Mutating a nanobody against a MarR family regulator

An aspartate on a target helix, lying beside a patch of nonpolar side chains, was the most distinctive residue of this site, with the tip of the nanobody's CDR3 loop gathered around it. The target was a DNA-binding MarR family transcriptional regulator from Actinomycetes.

Target sequence: MSPNPTETPPEKSPDRLDRRQARRDGRPLPDGDIRARVQQVSIRQQLFERRLAAALEVDAAGLEAMDHLMTTGPTTPTELAHRLDISTAAMTLVLNRLEAAGHVRRDRHPSDGRKLVVTAAERSADLAYDRVRPLIDGIETLIAGLDETERRTVEGFLDGLLAAYDDATR

Starting nanobody: QVQLQESGGGLVQAGGSLRLSCAASAATFRKGYFGWYRQAPGKERAAAAAAPDETIIYAADSVKGRFTISRDNAKNTVYLQMNSLKPEDTAVYYCAAKMIFLRSRIYWGQGTQVTVSS

Predicted complex (target, then binder):
């Protein structure tokens, strides 16, 4: 038996197989290979983030800053630098580019005039939201189709997976 | 910072009703998925009802038919209508918002006590 995809079936319609199965390198993942499916989710997330950054015309650091501002709200440059794990000097350069592009605004802190507060521009936040919402809605629709037993099973598996990552990164 | 203001808790007799409210900023309300959770004494916090968007509604088996989640878009407020209350429904009830963007972030209200006396 050849090490090629042995016993390759006749070429099949793309409609019937390829659009419904998780894939790696254009090939369907084996039945029951849950670990490969978890890996492909991570890869697809990274691709989506790169495409979102391109659509917003920001670099990776800019996208991460926008993510924090949109999900947490107005934040100081020092807290952003900490969140991105970069120096405050590097964060200043990121914020300069974001502000020049109209993605953020920097204002004086309302209770401490020595501090700045960074806020995502409403138009930029709306554009980013509109790009992400279809993905999140698709995921939530998938979850809504689970019954309670199925949901508990999935949650249990994902919790165990998260614990494995936490153990590995200690 | 995302902030949620809960209200409407209190003491009620079994068989009674309460309506909980959770107010948020317009931006949080539009970009967040909302749900209600409860934590009884000595128990873990558990989902009571969730409406990730206007068309997707979840309610735990223990409260189905008795609890209803709804939204008032004009007031940026999510409600939990609790009917036919039982002593077992006694808990601290929390509003939660999952912010819609790249990384899921869950923000919790401070909680409101619901006490159902027999």
């Amino acid at each position: 038996m050849s090490p090629n995809p042995t016993e390759t079936p006749p070429e099949k319609s793309p409609d019937r197989l390829d659009r419904r199965q998780a894939r790696r390198d254009g090939r369907p993942l084996p039945d029951g290979d849950i670990r490969a499916r978890v890996q492909q989710v991570s890869i697809r997330q990274q691709l989506f983030e790169r495409r979102l950054a391109a659509a917003l015309e920001v670099d990776a650091a800019g996208l991460e800053a926008m993510d924090h501002l949109m999900t947490t709200g107005p934040t100081t440059p020092t807290e952003l630098a900490h969140r991105l794990d970069i120096s405050t000097a590097a964060m200043t350069l990121v914020l300069n580019r974001l502000e020049a592009a109209g993605h953020v605004r920097r204002d004086r802190h309302p209770s401490d005039g020595r501090k700045l507060v960074v806020t995502a521009a409403e138009r930029s936040a709306d554009l980013a939201y509109d790009r992400v919402r279809p993905l999140i809605d698709g995921i939530e629709t998938l979850i809504a189709g689970l019954d309670e037993t199925e949901r508990r099973t999935v949650e249990g598996f994902l919790d165990g997976l998260l614990a494995a990552y936490d153990d590995a990164t200690r | 910072q995302v902030q949620l203001q809960e209200s409407g808790g209190g003491l009620v007799q079994a068989g009674g009703s309460l309506r909980l409210s959770c107010a948020a900023s317009a931006a949080t309300f539009r970009k967040g998925y909302f749900g209600w959770y409860r934590q009884a004494p000595g128990k873990e916090r558990a989902a009571a009802a969730a409406a990730p968007d206007e068309t997707i509604i979840y309610a735990a088996d223990s409260v189905k038919g008795r609890f209803t989640i709804s939204r008032d878009n004009a007031k940026n407020t999510v409600y939990l209508q609790m009917n036919s209350l039982k002593p077992e429904d006694t808990a601290v009830y929390y509003c939660a918002a999952k912010m819609i963007f790249l990384r899921s972030r869950i923000y919790w209200g401070q909680g409101t006590q619901v006490t159902v006396s027999s």

Every structure and binding effect described here was predicted by computation, not measured. Residues are numbered sequentially along each chain, without an antibody scheme. Each step mutated the incumbent, meaning the best nanobody so far.

Step 1 changed the binder's Tyr58 to Phe and Ile100 to Val. Tyr58, in CDR2, only grazed target Arg151, while Ile100, in CDR3, rested against target Tyr129 and Ile136. Computed binding held level, and the incumbent stayed. Phe58 had no lasting contact, and the shorter Val100 kept only Ile136, suggesting some tolerance for trimming here.

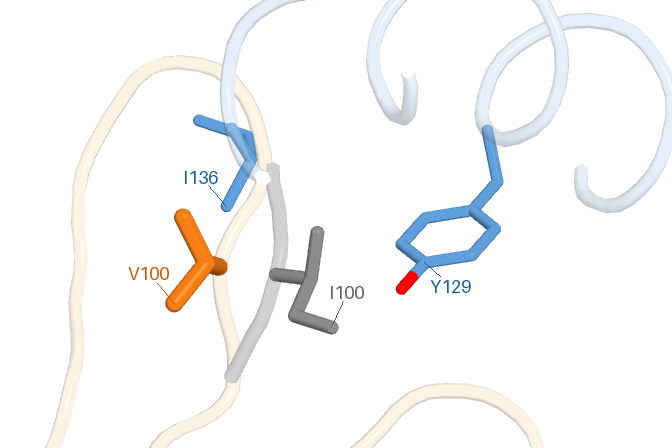
Binder Ile100 to Val beside target Tyr129 and Ile136, with the old side chain gray, the new one orange and target residues blue. Each close-up shows one of several predicted models, with close polar atoms joined by dashes; the text counts only contacts that most of the models share.

Step 2 took Phe101 to Trp and Tyr107 to Ile, both in CDR3. Phe101 sat among target Leu52, Asp67, Met70, Ala128 and Val132, and Tyr107 hydrogen-bonded to target Thr72 and the Thr71 backbone. The calculation had no preference, so neither mutation was kept. Trp101 left Leu52 but reached target Thr71 and Tyr129 and hydrogen-bonded to Asp67, whereas Ile107 lost touch. Opposing effects may have cancelled.

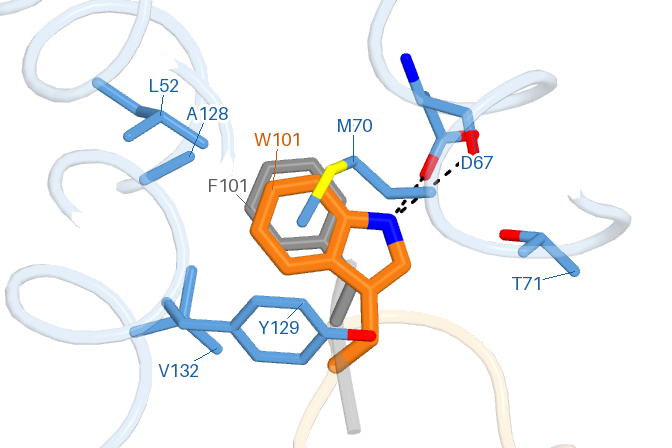
Binder Phe101 to Trp among target Leu52, Asp67, Met70, Thr71, Ala128, Tyr129 and Val132.

Step 3 changed Tyr33 to Phe in CDR1 and Arg103 to Asp in CDR3. Tyr33 lay against target Ile136 and Glu140 and hydrogen-bonded to Asp137. Arg103 held target Asp67 through a salt bridge and a backbone hydrogen bond. The result was a large predicted loss, and the pair was dropped. The variant could not be placed reliably on the target. Repulsion between Asp103 and Asp67 was a plausible cause, although neither mutation was tested alone.

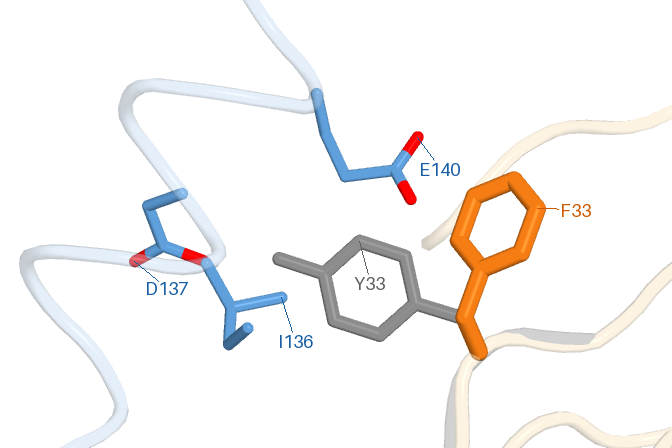
Binder Tyr33 to Phe, laid onto the earlier pose, with target Ile136, Asp137 and Glu140.

In step 4, the mutation was Tyr58 to Arg, at the binder position that brushed target Arg151. Computed binding scarcely moved, leaving the incumbent in place. Arg58 brought a like charge near Arg151, and binder Lys98 lost its salt bridge to target Glu140, apparently at little net cost.

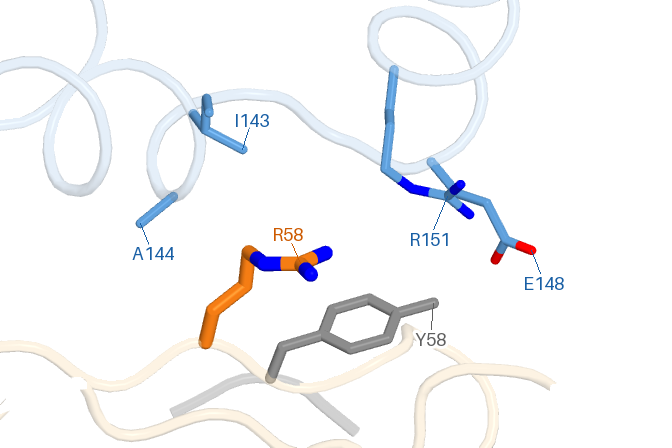
Binder Tyr58 to Arg with target Ile143, Ala144, Glu148 and Arg151.

Step 5 changed Arg105 to Lys in CDR3. The arginine leaned on and hydrogen-bonded to target Thr71, close to the like charge of target Arg83. No gain or loss was predicted, and arginine stayed. Lys105 merely skimmed target Thr72, so the Thr71 bond seemed dispensable when a long, positive side chain remained.

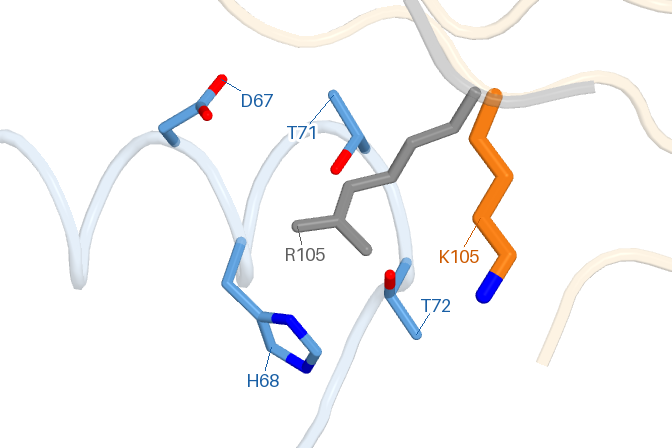
Binder Arg105 to Lys with target Asp67, His68, Thr71 and Thr72.

Step 6 combined Tyr33 to Asp with Pro52 to Arg. Binder Tyr33 touched target Ile136, Asp137 and Glu140, and Pro52, in CDR2, also met Glu140. Computed binding went up, and this variant became the incumbent. Arg52 kept the Glu140 contact and formed a salt bridge with Asp137, although it sat near target Arg133 and Asp33 sat near Glu140, both like-charge pairings. The new bridge may have outweighed these, but the credit belonged to the pair.

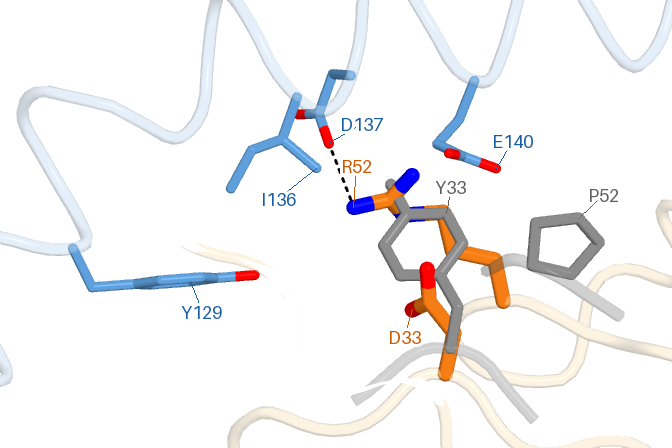
Binder Tyr33 to Asp and Pro52 to Arg with target Tyr129, Ile136, Asp137 and Glu140.

Step 7 took binder Arg105 to His. In the new incumbent, the arginine hydrogen-bonded to both target Thr71 and Thr72. The calculation disfavored the mutation, and it was discarded. His105 made no persistent contact. Since lysine had earlier been tolerated with little contact, histidine's shorter reach or largely absent charge probably mattered more than the missing bonds alone.

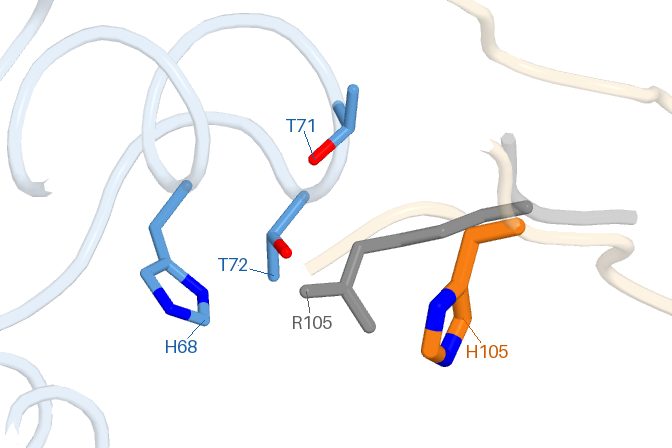
Binder Arg105 to His with target His68, Thr71 and Thr72.

Step 8 changed Lys31 to Phe in CDR1 and Asp53 to Gln in CDR2. The old residues formed salt bridges with target Asp126 and Arg133, respectively. Predicted binding was about the same, and the incumbent stood. Phe31 settled against target Met70, Ala125 and Tyr129, Gln53 hydrogen-bonded to Tyr129, and binder Asp33 took over the bridge to Arg133. The new contacts seemed roughly to repay those surrendered.

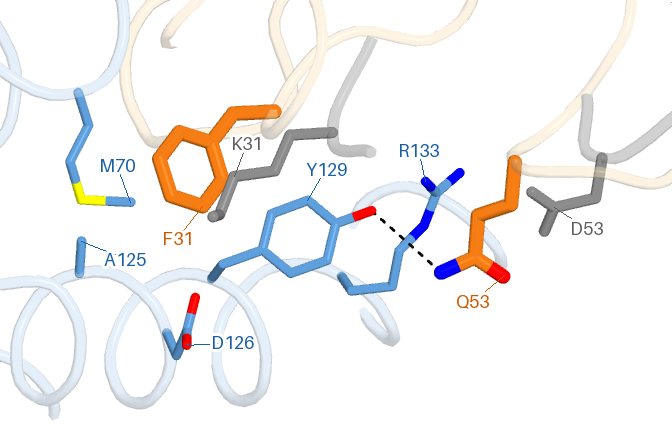
Binder Lys31 to Phe and Asp53 to Gln with target Met70, Ala125, Asp126, Tyr129 and Arg133.

Step 9 mutated binder Tyr58 to Lys, replacing a ring in faint contact with target Glu148 and Arg151. The calculation was indifferent, so tyrosine remained. Lys58 lay near the positive Arg151, as arginine had. This position was probably too peripheral to matter much.

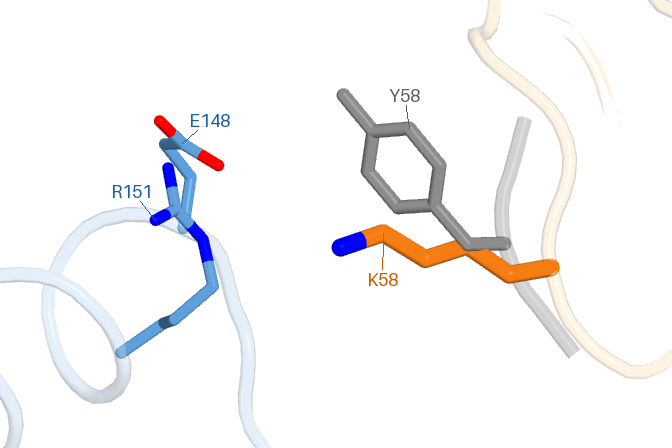
Binder Tyr58 to Lys with target Glu148 and Arg151.

Step 10 changed binder Tyr107 to Ser. The tyrosine rested on target Thr71 and hydrogen-bonded to its backbone and to Thr72. Computed binding went down, and the mutation was rejected. Ser107 had no stable partner, and binder Phe101, Leu102 and Arg103 also shed contacts. Serine was presumably too short. Isoleucine had lost the same bonds without a net penalty, but its bulk or the accompanying Trp101 may have compensated.

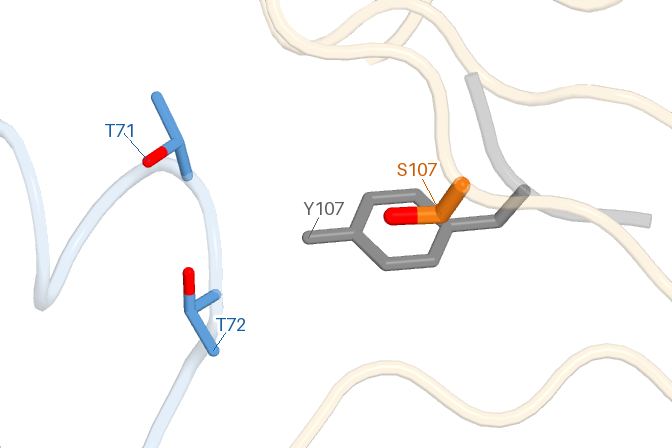
Binder Tyr107 to Ser with target Thr71 and Thr72.

Step 11 paired Asp33 to Ala with Phe101 to Leu. Binder Asp33 lay near target Glu140, while Phe101 nestled among target Leu52, Asp67, Met70, Ala128, Tyr129 and Val132. The calculation strongly disfavored the pair, and the incumbent stayed. Ala33 had no regular contact, and Leu101 no longer reached Leu52 or Tyr129. Poorer filling of the pocket was a likely reason, though a contribution from Ala33 could not be excluded.

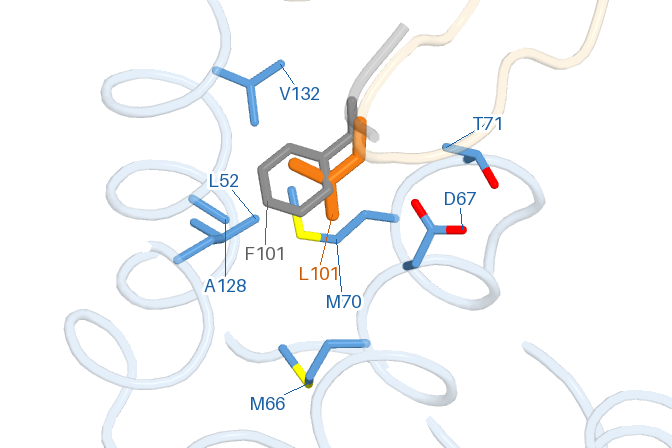
Binder Phe101 to Leu among target Leu52, Met66, Asp67, Met70, Thr71, Ala128 and Val132.

Step 12 made two CDR1 mutations, Arg30 to Lys and Asp33 to Ser. Arg30 formed salt bridges with target Glu122 and Asp126, and Asp33 neighbored target Glu140. Computed binding was essentially unchanged, and neither was adopted. Lys30 bridged only Asp126, and Ser33 stood clear of the target. Relief of repulsion may have balanced the lost attraction.

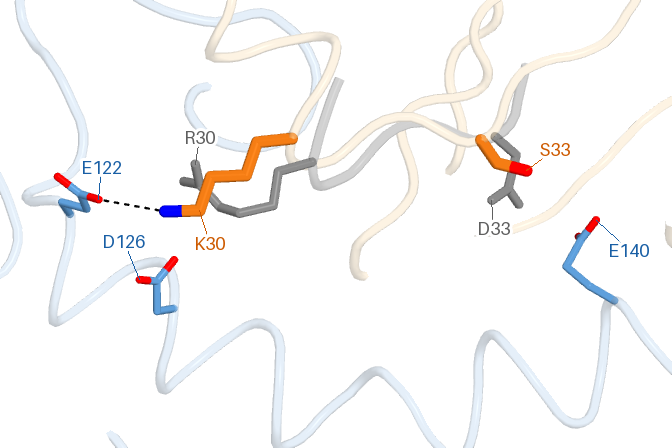
Binder Arg30 to Lys and Asp33 to Ser with target Glu122, Asp126 and Glu140.

Step 13 changed Met99 to Tyr and Arg105 to Gln. Both CDR3 residues pressed on target Thr71, and Arg105 hydrogen-bonded to it and to Thr72. A large predicted loss followed, and both were set aside. No trustworthy pose emerged, so contacts could not explain the result. Crowding by tyrosine, loss of the positive charge, or both might have been responsible.

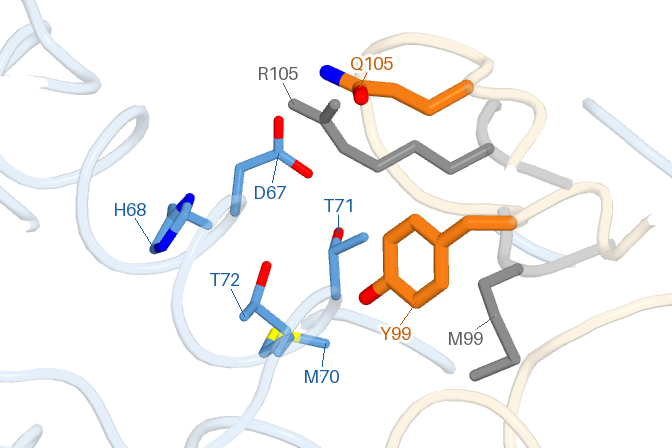
Binder Met99 to Tyr and Arg105 to Gln with target Asp67, His68, Met70, Thr71 and Thr72.

Step 14 joined Arg30 to Lys with Arg103 to Thr. Binder Arg30 bridged target Glu122 and Asp126, while Arg103 bridged target Glu64 and Asp67 and made a backbone hydrogen bond to the latter. The calculation favored this variant, which became the incumbent. Lys30 kept only Asp126. Thr103 preserved the backbone bond and added a side-chain hydrogen bond to Asp67. A compact hydroxyl donor may have suited that carboxylate better than flexible arginine, but no variant isolated its effect.

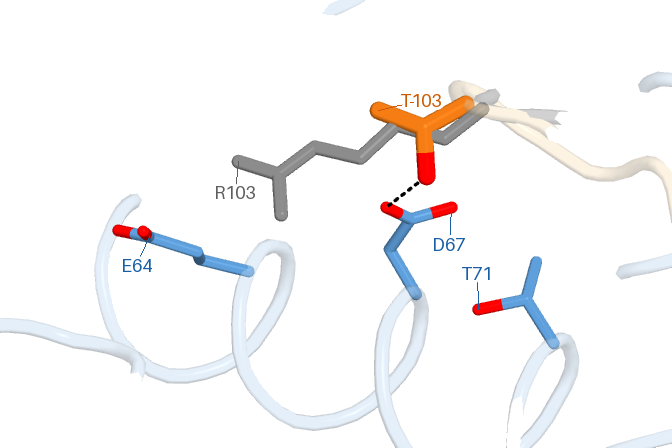
Binder Arg103 to Thr with target Glu64, Asp67 and Thr71.

Step 15 changed binder Lys31 to Tyr. The lysine formed a salt bridge with target Asp126 and lay along Tyr129. There was a predicted gain, and the mutation was kept. Tyr31 rested against target Ala125 and Tyr129 and hydrogen-bonded to Asp126. The pose shifted, creating salt bridges from binder Lys30 to target Glu122 and from binder Asp33 to target Arg133, while binder Asp53 and Met99 lost contacts. Tyrosine probably helped by combining a ring with a hydroxyl that Phe31 had lacked, although that earlier variant differed elsewhere too.

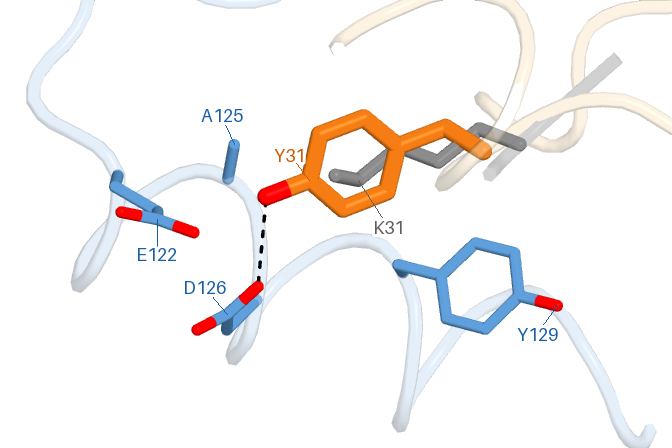
Binder Lys31 to Tyr with target Glu122, Ala125, Asp126 and Tyr129.

This incumbent was the best design overall, with a confidently modelled interface and a large predicted gain over the start. It carried Arg30 to Lys, Lys31 to Tyr, Tyr33 to Asp, Pro52 to Arg and Arg103 to Thr.

Final nanobody: QVQLQESGGGLVQAGGSLRLSCAASAATFKYGDFGWYRQAPGKERAAAAAARDETIIYAADSVKGRFTISRDNAKNTVYLQMNSLKPEDTAVYYCAAKMIFLTSRIYWGQGTQVTVSS

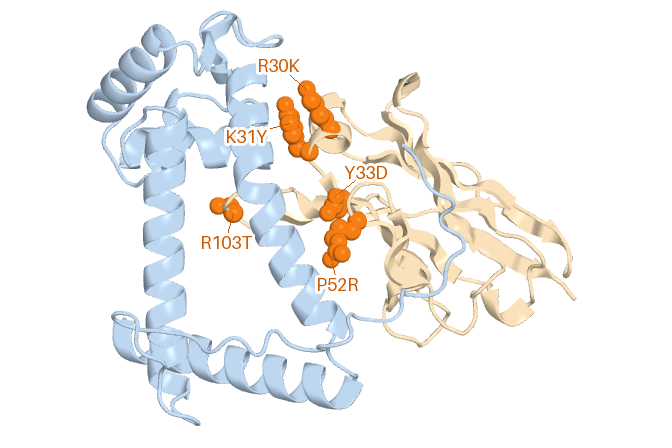
The final complex, with the target pale blue, the binder pale orange and side chains that differ from the start as orange spheres.

The predictions favored a binder anchored by a nonpolar CDR3 tip: Ile100 against the target helix from Tyr129 to Ile136, a large aromatic at 101 beside target Met70 and Ala128, and Leu102 against target Phe48, Leu52 and Leu63. Target Asp67 was best served by backbone hydrogen bonds from binder positions 102 and 103, with a small hydroxyl side chain at 103. Near target Thr71 and Thr72, the calculation preferred a long, positive residue at 105 and tyrosine at 107.

In CDR1, it favored a positive residue at 30 and tyrosine at 31, facing target Glu122, Asp126 and Tyr129. Binder Asp33 and Arg52 were favored together, although Arg52 was not among the final contacts, and position 58 was permissive. The predictions argued against histidine at 105 and serine at 107 and, less certainly because these came in pairs, against an acid at 103, a smaller residue at 101, or tyrosine at 99 with glutamine at 105.